The binder covers a patch of the target's surface built mostly from helices, with loops along one edge. The patch is largely greasy, but acidic and polar side chains interrupt it. The target is an HD domain-containing protein from Pseudomonadota. Every structure and every outcome given here was computed from modelled interfaces; nothing was measured, and whether any of these designs really binds is unknown.

Target sequence: MSNLVVEAMIFAMQIHKDQKRKFTGNPYFNHLSEVAGIVGSVERKSDIVQAVAWLHDSIEDQGISPNEIETRFGKHVRIGVEALSDLETGTREKRKRLSRERLAKQPGWIQNIKVADIISNCSSVLMHDPSFATVYLAEKRLLLEVLTKASPELLSVAWLMVNANPFERSANVPANSTGSDLR
Starting binder, a 67-residue minibinder: MSEEDERRLQRLVVRALRGGRGDPEEVLRALRELAEMAREDDRVVKLVLPVFEMKLEQDYPEVFRRL

A model of the two together, with the target as the first chain:
Amino acid sequence: MSNLVVEAMIFAMQIHKDQKRKFTGNPYFNHLSEVAGIVGSVERKSDIVQAVAWLHDSIEDQGISPNEIETRFGKHVRIGVEALSDLETGTREKRKRLSRERLAKQPGWIQNIKVADIISNCSSVLMHDPSFATVYLAEKRLLLEVLTKASPELLSVAWLMVNANPFERSANVPANSTGSDLR
Amino acid sequence: MSEEDERRLQRLVVRALRGGRGDPEEVLRALRELAEMAREDDRVVKLVLPVFEMKLEQDYPEVFRRL
Repeated sequence: MSNLVVEAMIFAMQIHKDQKRKFTGNPYFNHLSEVAGIVGSVERKSDIVQAVAWLHDSIEDQGISPNEIETRFGKHVRIGVEALSDLETGTREKRKRLSRERLAKQPGWIQNIKVADIISNCSSVLMHDPSFATVYLAEKRLLLEVLTKASPELLSVAWLMVNANPFERSANVPANSTGSDLR
Repeated sequence: MSEEDERRLQRLVVRALRGGRGDPEEVLRALRELAEMAREDDRVVKLVLPVFEMKLEQDYPEVFRRL
């Protein structure tokens, strides 16, 4: 593992140290590790892609400045992290629409990281909170439709997750489920 | 991938997803079947398998160690 990737991992561990995944309580680092592993399956030997995968929520969730990302990790890492950050304002519909428009313009290597992010989050929602899944899946389906430069193999996996049949639900569904870790 | 294989893959994915709600033995069983499918050199199955392996390892490490 290169010095760039190791430094990105260590920084991500530090800035997310108090952040937890919603349904399991596991460290948020586990989500970042999943994204890095998934995108690494199709973007072999790209240190920039790996570093961006580890850092992709640093601006959005922890308020790290784009300038600090560039100073620490270089211009290409900053470009990737910035492109993956949902900083739009307005109603949820507007923010998600603008996010899709931004991501549609990105090169395939950035889109691959976003598809990996969807795979990690979608599997978590479907495994742990199927009552929230309807809204989440509708939004991710719209997003997957515009990520046309991503790997066909990654897209196939993401579509498989999003199109998985709804679970036969048990009689009790938690009424207060939220998707706060699904950004 | 044949249409039959696609349906089998989708059923295994659904089983693994459902098992994450407190039935890690079902996740393990689905993983073993996915591993069998992956030996047929299908790239999509080979990408799906590690997604659920990572989930099982993170959420149920005792069950994962039995793989």

In the starting model, the binder's first and third helices made the contacts. On helix 1, Leu9 and Gln10 lay against the target's Leu160, Leu17 against its Ser123, Leu126 and Met127, and Arg18 against its Phe167. On helix 3, Leu47, Val48, Val51, Phe52 and Met54 covered greasy target residues including Ile38, Ile119, Val157 and Met161. Among them, the binder's Lys55 formed a salt bridge with the target's Glu34, and its Asp59 a hydrogen bond with the target's Asn26. This design was the first baseline.

The first variant carried three edits: Arg18 to Tyr, Arg43 to Glu and Lys55 to Tyr. It was expected to be a much weaker binder, and the baseline stood. Lys55 had paired with the target's Glu34 and hydrogen-bonded to Ser123 and the backbone of Ser120, while Arg43 had rested on Glu153. The variant could not be placed reliably, so its new contacts are unknown. A likely factor is charge: two positive side chains facing an acidic surface were lost, one of them to a negative one.

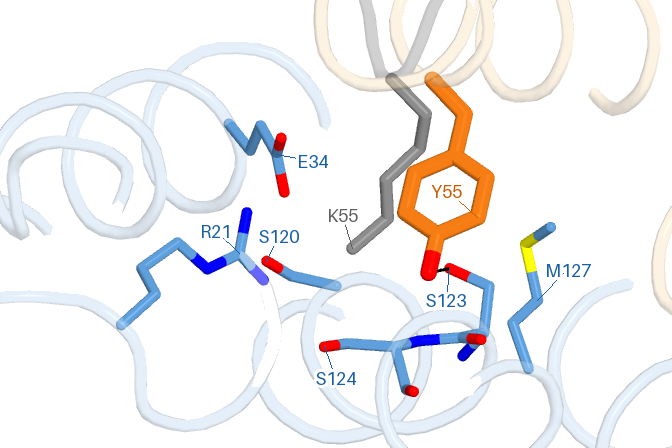
Binder edit Lys55 to Tyr, old side chain gray and new one orange, near the target's Glu34, Ser120, Ser123 and Met127 in blue. Each close-up shows one of several predicted models, with close polar atoms joined by dashes; some don't hold up in repeat predictions, and the text doesn't count them.

Next came a single edit, Met54 to Gln. The variant ranked far lower than the baseline, which was kept. Met54 had sat against the target's Glu34 and Ile38; the model gave no dependable position for Gln54. Glutamine's polar end probably suits the greasy Ile38 less well than methionine does.

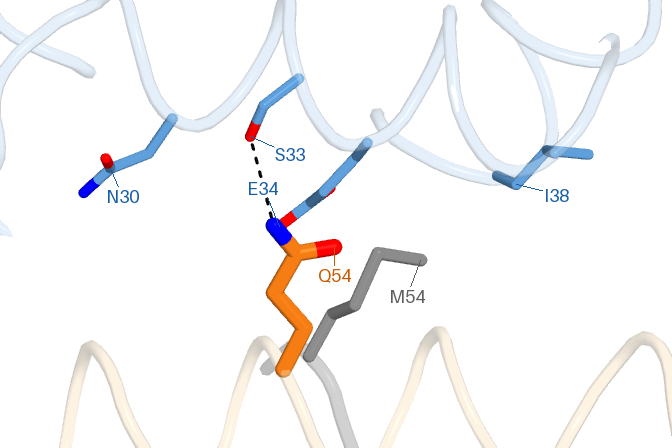
Binder edit Met54 to Gln, with the target's Asn30, Ser33, Glu34 and Ile38.

Another variant combined Leu9 to Asn, Arg18 to Lys and Asp59 to Asn. It was a far poorer predicted binder, and the baseline did not change. The old side chains had touched the target's Leu160, Phe167 and Asn26 respectively, but the new interface was too uncertain to read. Asparagine at position 9 would put a polar group against Leu160, a plausible cost, though the three edits cannot be separated.

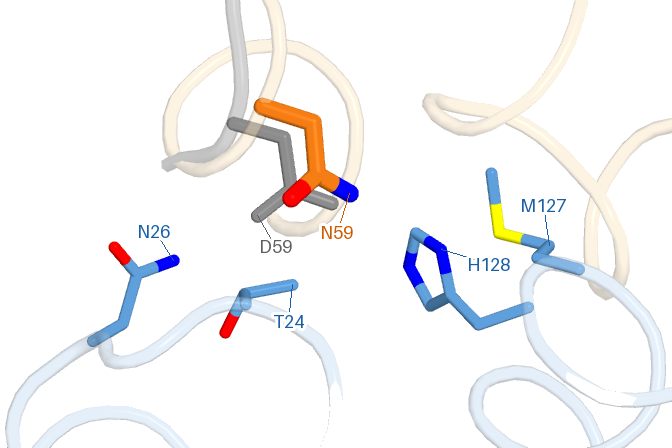
Binder edit Asp59 to Asn, laid onto the earlier design's pose, near the target's Thr24, Asn26, Met127 and His128.

Asp59 to Asn then returned with Leu9 to Val and Val48 to Ile. This variant was predicted to be harmful, though less drastically, and was not carried forward. Asn59 kept the hydrogen bond to the target's Asn26 and added one to His128, and Ile48 still covered Val157. Val9, however, only grazed Leu160, perhaps because valine is shorter than leucine.

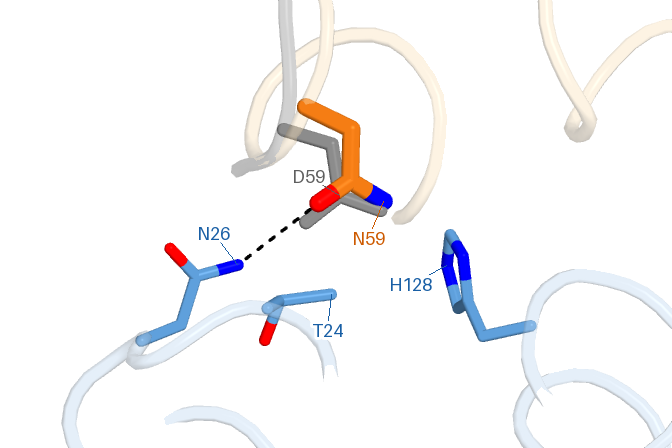
Binder edit Asp59 to Asn, with the target's Thr24, Asn26 and His128.

Val13 to Ala, Arg18 to Lys and Asp59 to Leu were tried together. The variant was expected to be a much weaker binder, so the baseline remained. Val13 had made only slight contact with the target's Leu160 and Met161, whereas Asp59 had held Asn26 by a hydrogen bond. No trustworthy placement emerged for the variant. Leucine's inability to hydrogen-bond through its side chain may have contributed, but this trio does not isolate it.

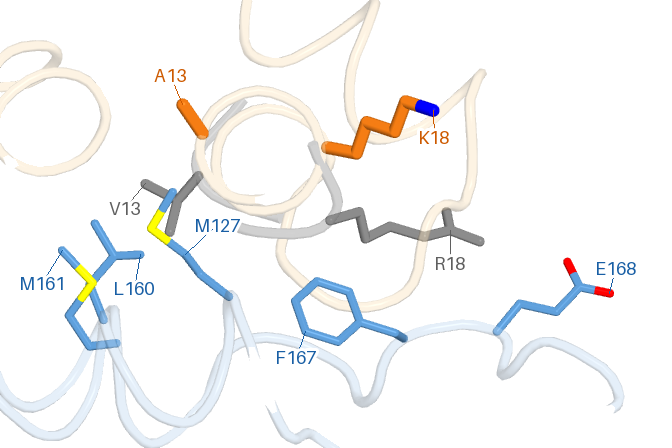
Binder edits Val13 to Ala and Arg18 to Lys, laid onto the earlier design's pose, near the target's Leu160, Met161 and Phe167.

The next edit stood alone: Leu47 to Ile. The variant ranked higher and became the new baseline. Ile47 kept the old contacts with the target's Glu153 and Val157 and added Leu154. Nearby, the binder's Arg43 gained a hydrogen bond to Ser156 and contact with Val157, while Val44 moved off Ser156. Isoleucine is as greasy as leucine but differently branched, which may let it fit this spot better.

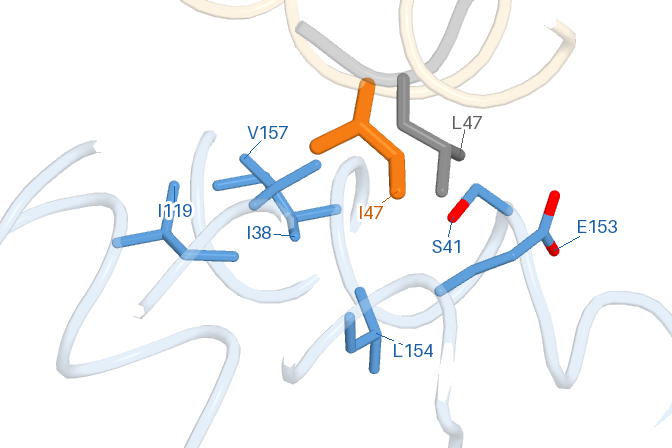
Binder edit Leu47 to Ile, with the target's Glu153, Leu154 and Val157.

On that baseline, Leu17 to Lys, Gly20 to Ser and Asp59 to Leu were made together. The result was a far poorer predicted binder, and the edits were dropped. Leu17 had covered the target's Ser123, Leu126 and Met127, and Asp59 was now hydrogen-bonded to both Asn26 and His128. The variant's contacts could not be assigned with confidence, so the damage cannot be pinned on one edit from this result.

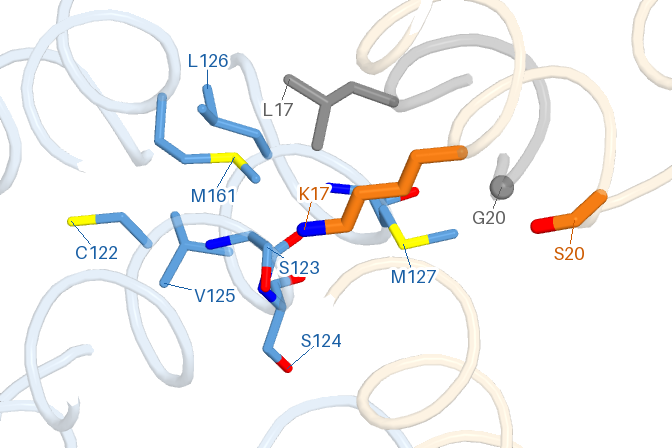
Binder edits Leu17 to Lys and Gly20 to Ser, laid onto the earlier design's pose, near the target's Cys122, Ser123, Leu126 and Met127.

Leu17 to Lys and Gly20 to Ser appeared again, this time with Arg21 to Ile. The variant was predicted to be helpful and became the baseline. The side chain of Lys17 hydrogen-bonded to the target's backbone at Cys122, Met161 and Ala164, and Ile21 rested on Met127 and Phe167. Ser20 had no steady contact. Lysine can both reach and hydrogen-bond, a reasonable explanation for part of the gain, which all three edits share.

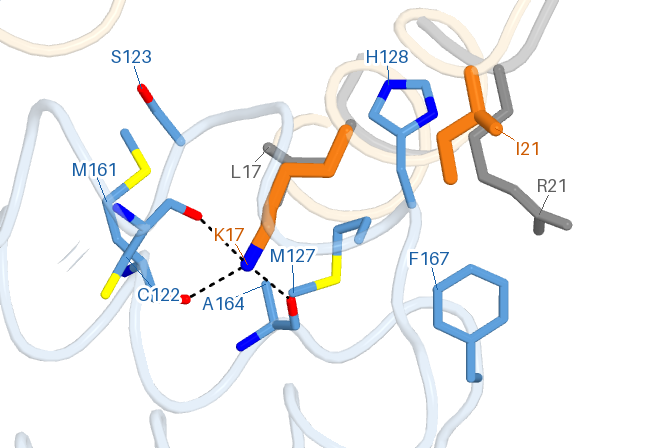
Binder edits Leu17 to Lys and Arg21 to Ile, with the target's Cys122, Met127, Met161, Ala164 and Phe167.

Asp59 to Leu was now tested by itself. The variant ranked far lower, and the baseline held. Asp59 had hydrogen-bonded to the target's Asn26; Leu59 had no reliably modelled contacts. With no other edit to blame, the loss fits the removal of a polar side chain from a polar spot.

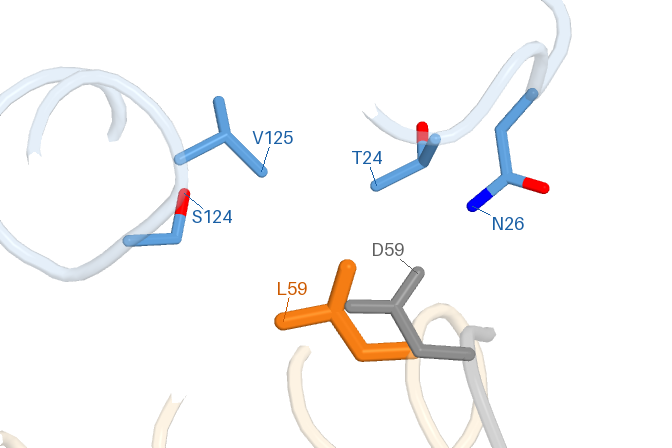
Binder edit Asp59 to Leu, laid onto the earlier design's pose, near the target's Thr24, Asn26, Ser124 and Val125.

Val51 to Ala, also a single edit, followed. It was predicted to be severely harmful and was not kept. Val51 had filled space against the target's Ile38 and Ile119, and the model could not settle the variant at the surface. Alanine is smaller and probably leaves that greasy contact underfilled.

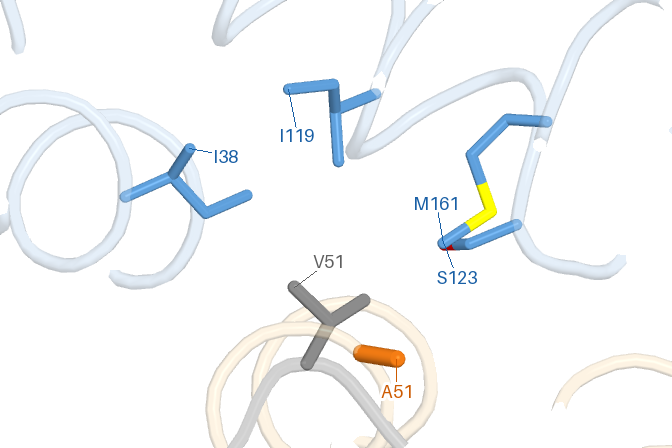
Binder edit Val51 to Ala, laid onto the earlier design's pose, near the target's Ile38, Ile119 and Met161.

Asp42 to Asn and Gln58 to His were paired. The variant was a better predicted binder and took over as the baseline. Position 42 had no steady target contact before or after. His58 kept its side chain's hydrogen bond to the target's Glu34 and its contact with Asn30, packed against Glu34 as well, and gained a hydrogen bond from its own backbone to Asn26. The broad, polar ring may suit this mixed spot, though the pair was not separated.

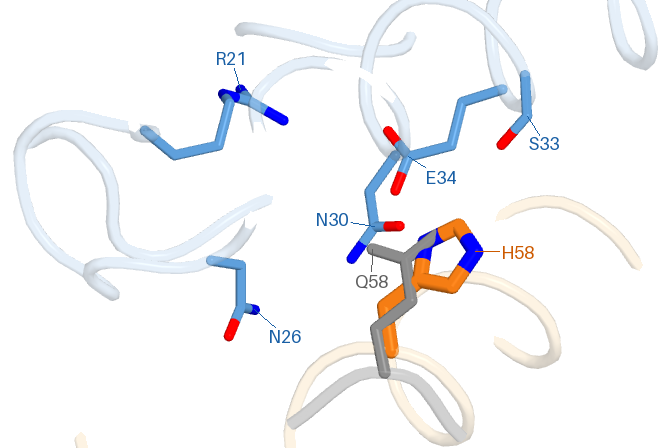
Binder edit Gln58 to His, with the target's Asn26, Asn30 and Glu34.

Lys17 to Ile and Arg18 to Lys were then combined. The variant was expected to be a weaker binder, and the baseline stayed. Ile17 touched the target's Leu126 and Pro166, but the three hydrogen bonds Lys17 had made to the target's backbone were gone. Lys18 rested on Pro166, which Arg18 had only brushed. An isoleucine side chain cannot replace those hydrogen bonds, the likeliest reason for the drop.

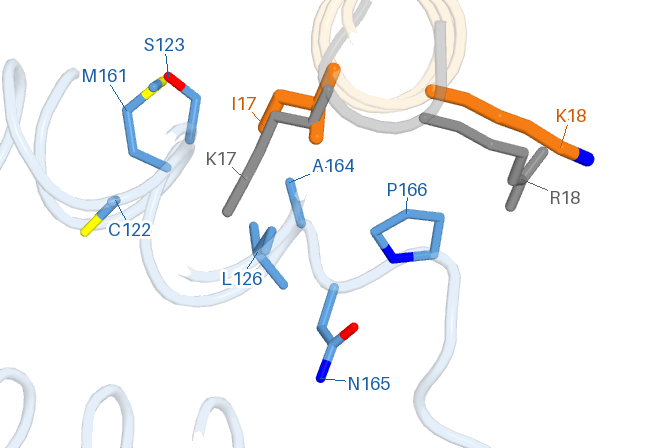
Binder edits Lys17 to Ile and Arg18 to Lys, with the target's Cys122, Leu126, Met161, Ala164 and Pro166.

Gln10 to Arg, Arg43 to Lys and Pro50 to Leu came next. The variant ranked higher and was carried forward. Arg10 stayed against the target's Leu160. Lys43 gave up the salt bridge to Glu153 but remained packed on it, and its side chain hydrogen-bonded to the backbone of Ser41. Leu50 lightly touched Gly37, Ile38 and Ser41, where Pro50 had touched nothing steadily. Proline fits poorly inside helices, so its removal may have helped; the edits' shares are unknown.

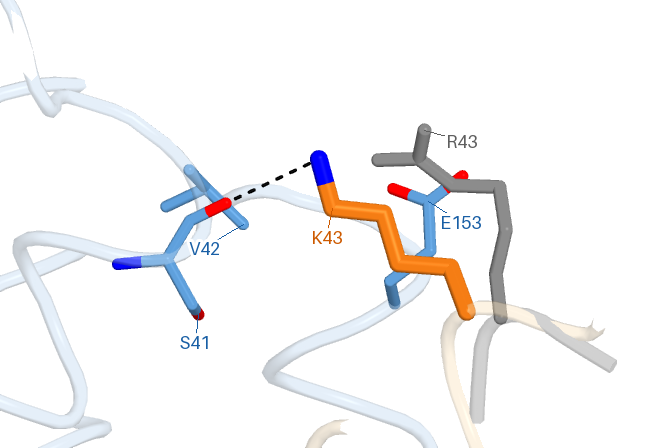
Binder edit Arg43 to Lys, with the target's Ser41, Val42 and Glu153.

Three edits away from the interface followed: Val27 to His, Arg39 to Lys and Glu40 to Gly. The variant was predicted to be helpful and became the baseline. None of these positions touched the target before or after. Elsewhere, the binder's Val13 gained contact with Ala164, Lys17 with Ser124, and Arg18 a hydrogen bond to the backbone of Glu168. The contacts do not show how such distant edits would produce the gain.

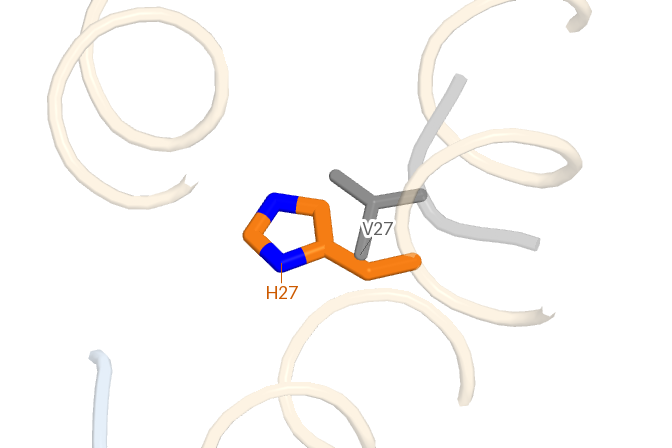
Binder edit Val27 to His, with no target residue close enough to be drawn.

The last variant joined Val14 to Ile, Phe52 to Arg and His58 to Ala. It was a far poorer predicted binder, and the baseline was retained. Ile14 kept Ala164 and added Pro166, but Arg52 barely met Ser123 and lost Met161, while Ala58 lost the hydrogen bond to Glu34. Exchanging a greasy aromatic ring for a charged side chain beside Met161 is a plausible cause, alongside the loss at position 58.

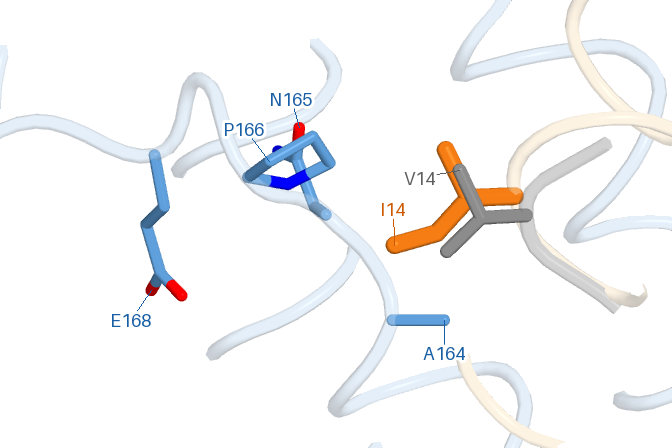
Binder edit Val14 to Ile, with the target's Ala164, Asn165, Pro166 and Glu168.

The best design overall was therefore the one carrying the distant edits at 27, 39 and 40 on top of all the earlier accepted ones. It was predicted to bind far better than the starting design.

Final binder: MSEEDERRLRRLVVRAKRGSIGDPEEHLRALRELAEMAKGDNKVVKIVLLVFEMKLEHDYPEVFRRL

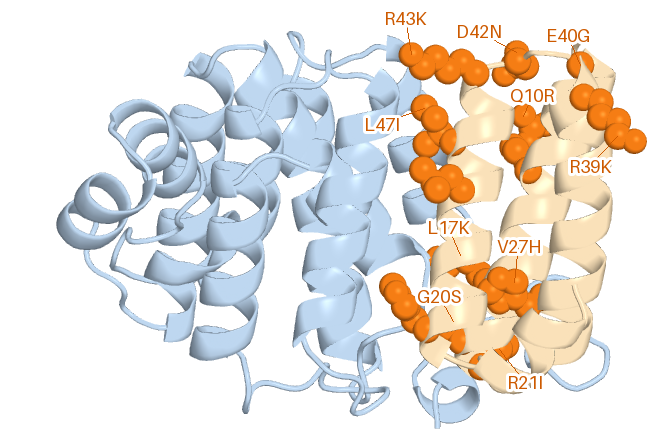
The whole final complex, target pale blue and binder pale orange, with side chains that differ from the start shown as orange spheres.

For this target, the predictions favor a third binder helix that is greasy where it meets the target's Ile38, Ile119 and Val157. Val51 and Met54 each looked essential when changed alone, so shrinking the first or making the second polar is best avoided. Isoleucine is favored at 47. Phe52 also seems worth keeping, though its replacement was tested only in company. At the polar end of that helix, Asp59 should not become leucine; asparagine there remains unresolved. Lys55 suits the acidic Glu34, and histidine at 58 looks promising beside it, both with the doubt that comes from combined edits. On helix 1, a greasy leucine at 9 appears to suit Leu160, and a lysine at 17 that can reach the target's backbone is favored over isoleucine or leucine, again from grouped edits. Position 43 seems to want a positive side chain near Glu153. Arg18 to Lys appeared only in losing groups, so keeping arginine is the cautious choice. Finally, edits far from the interface can still matter in the predictions, even when the contacts do not say why.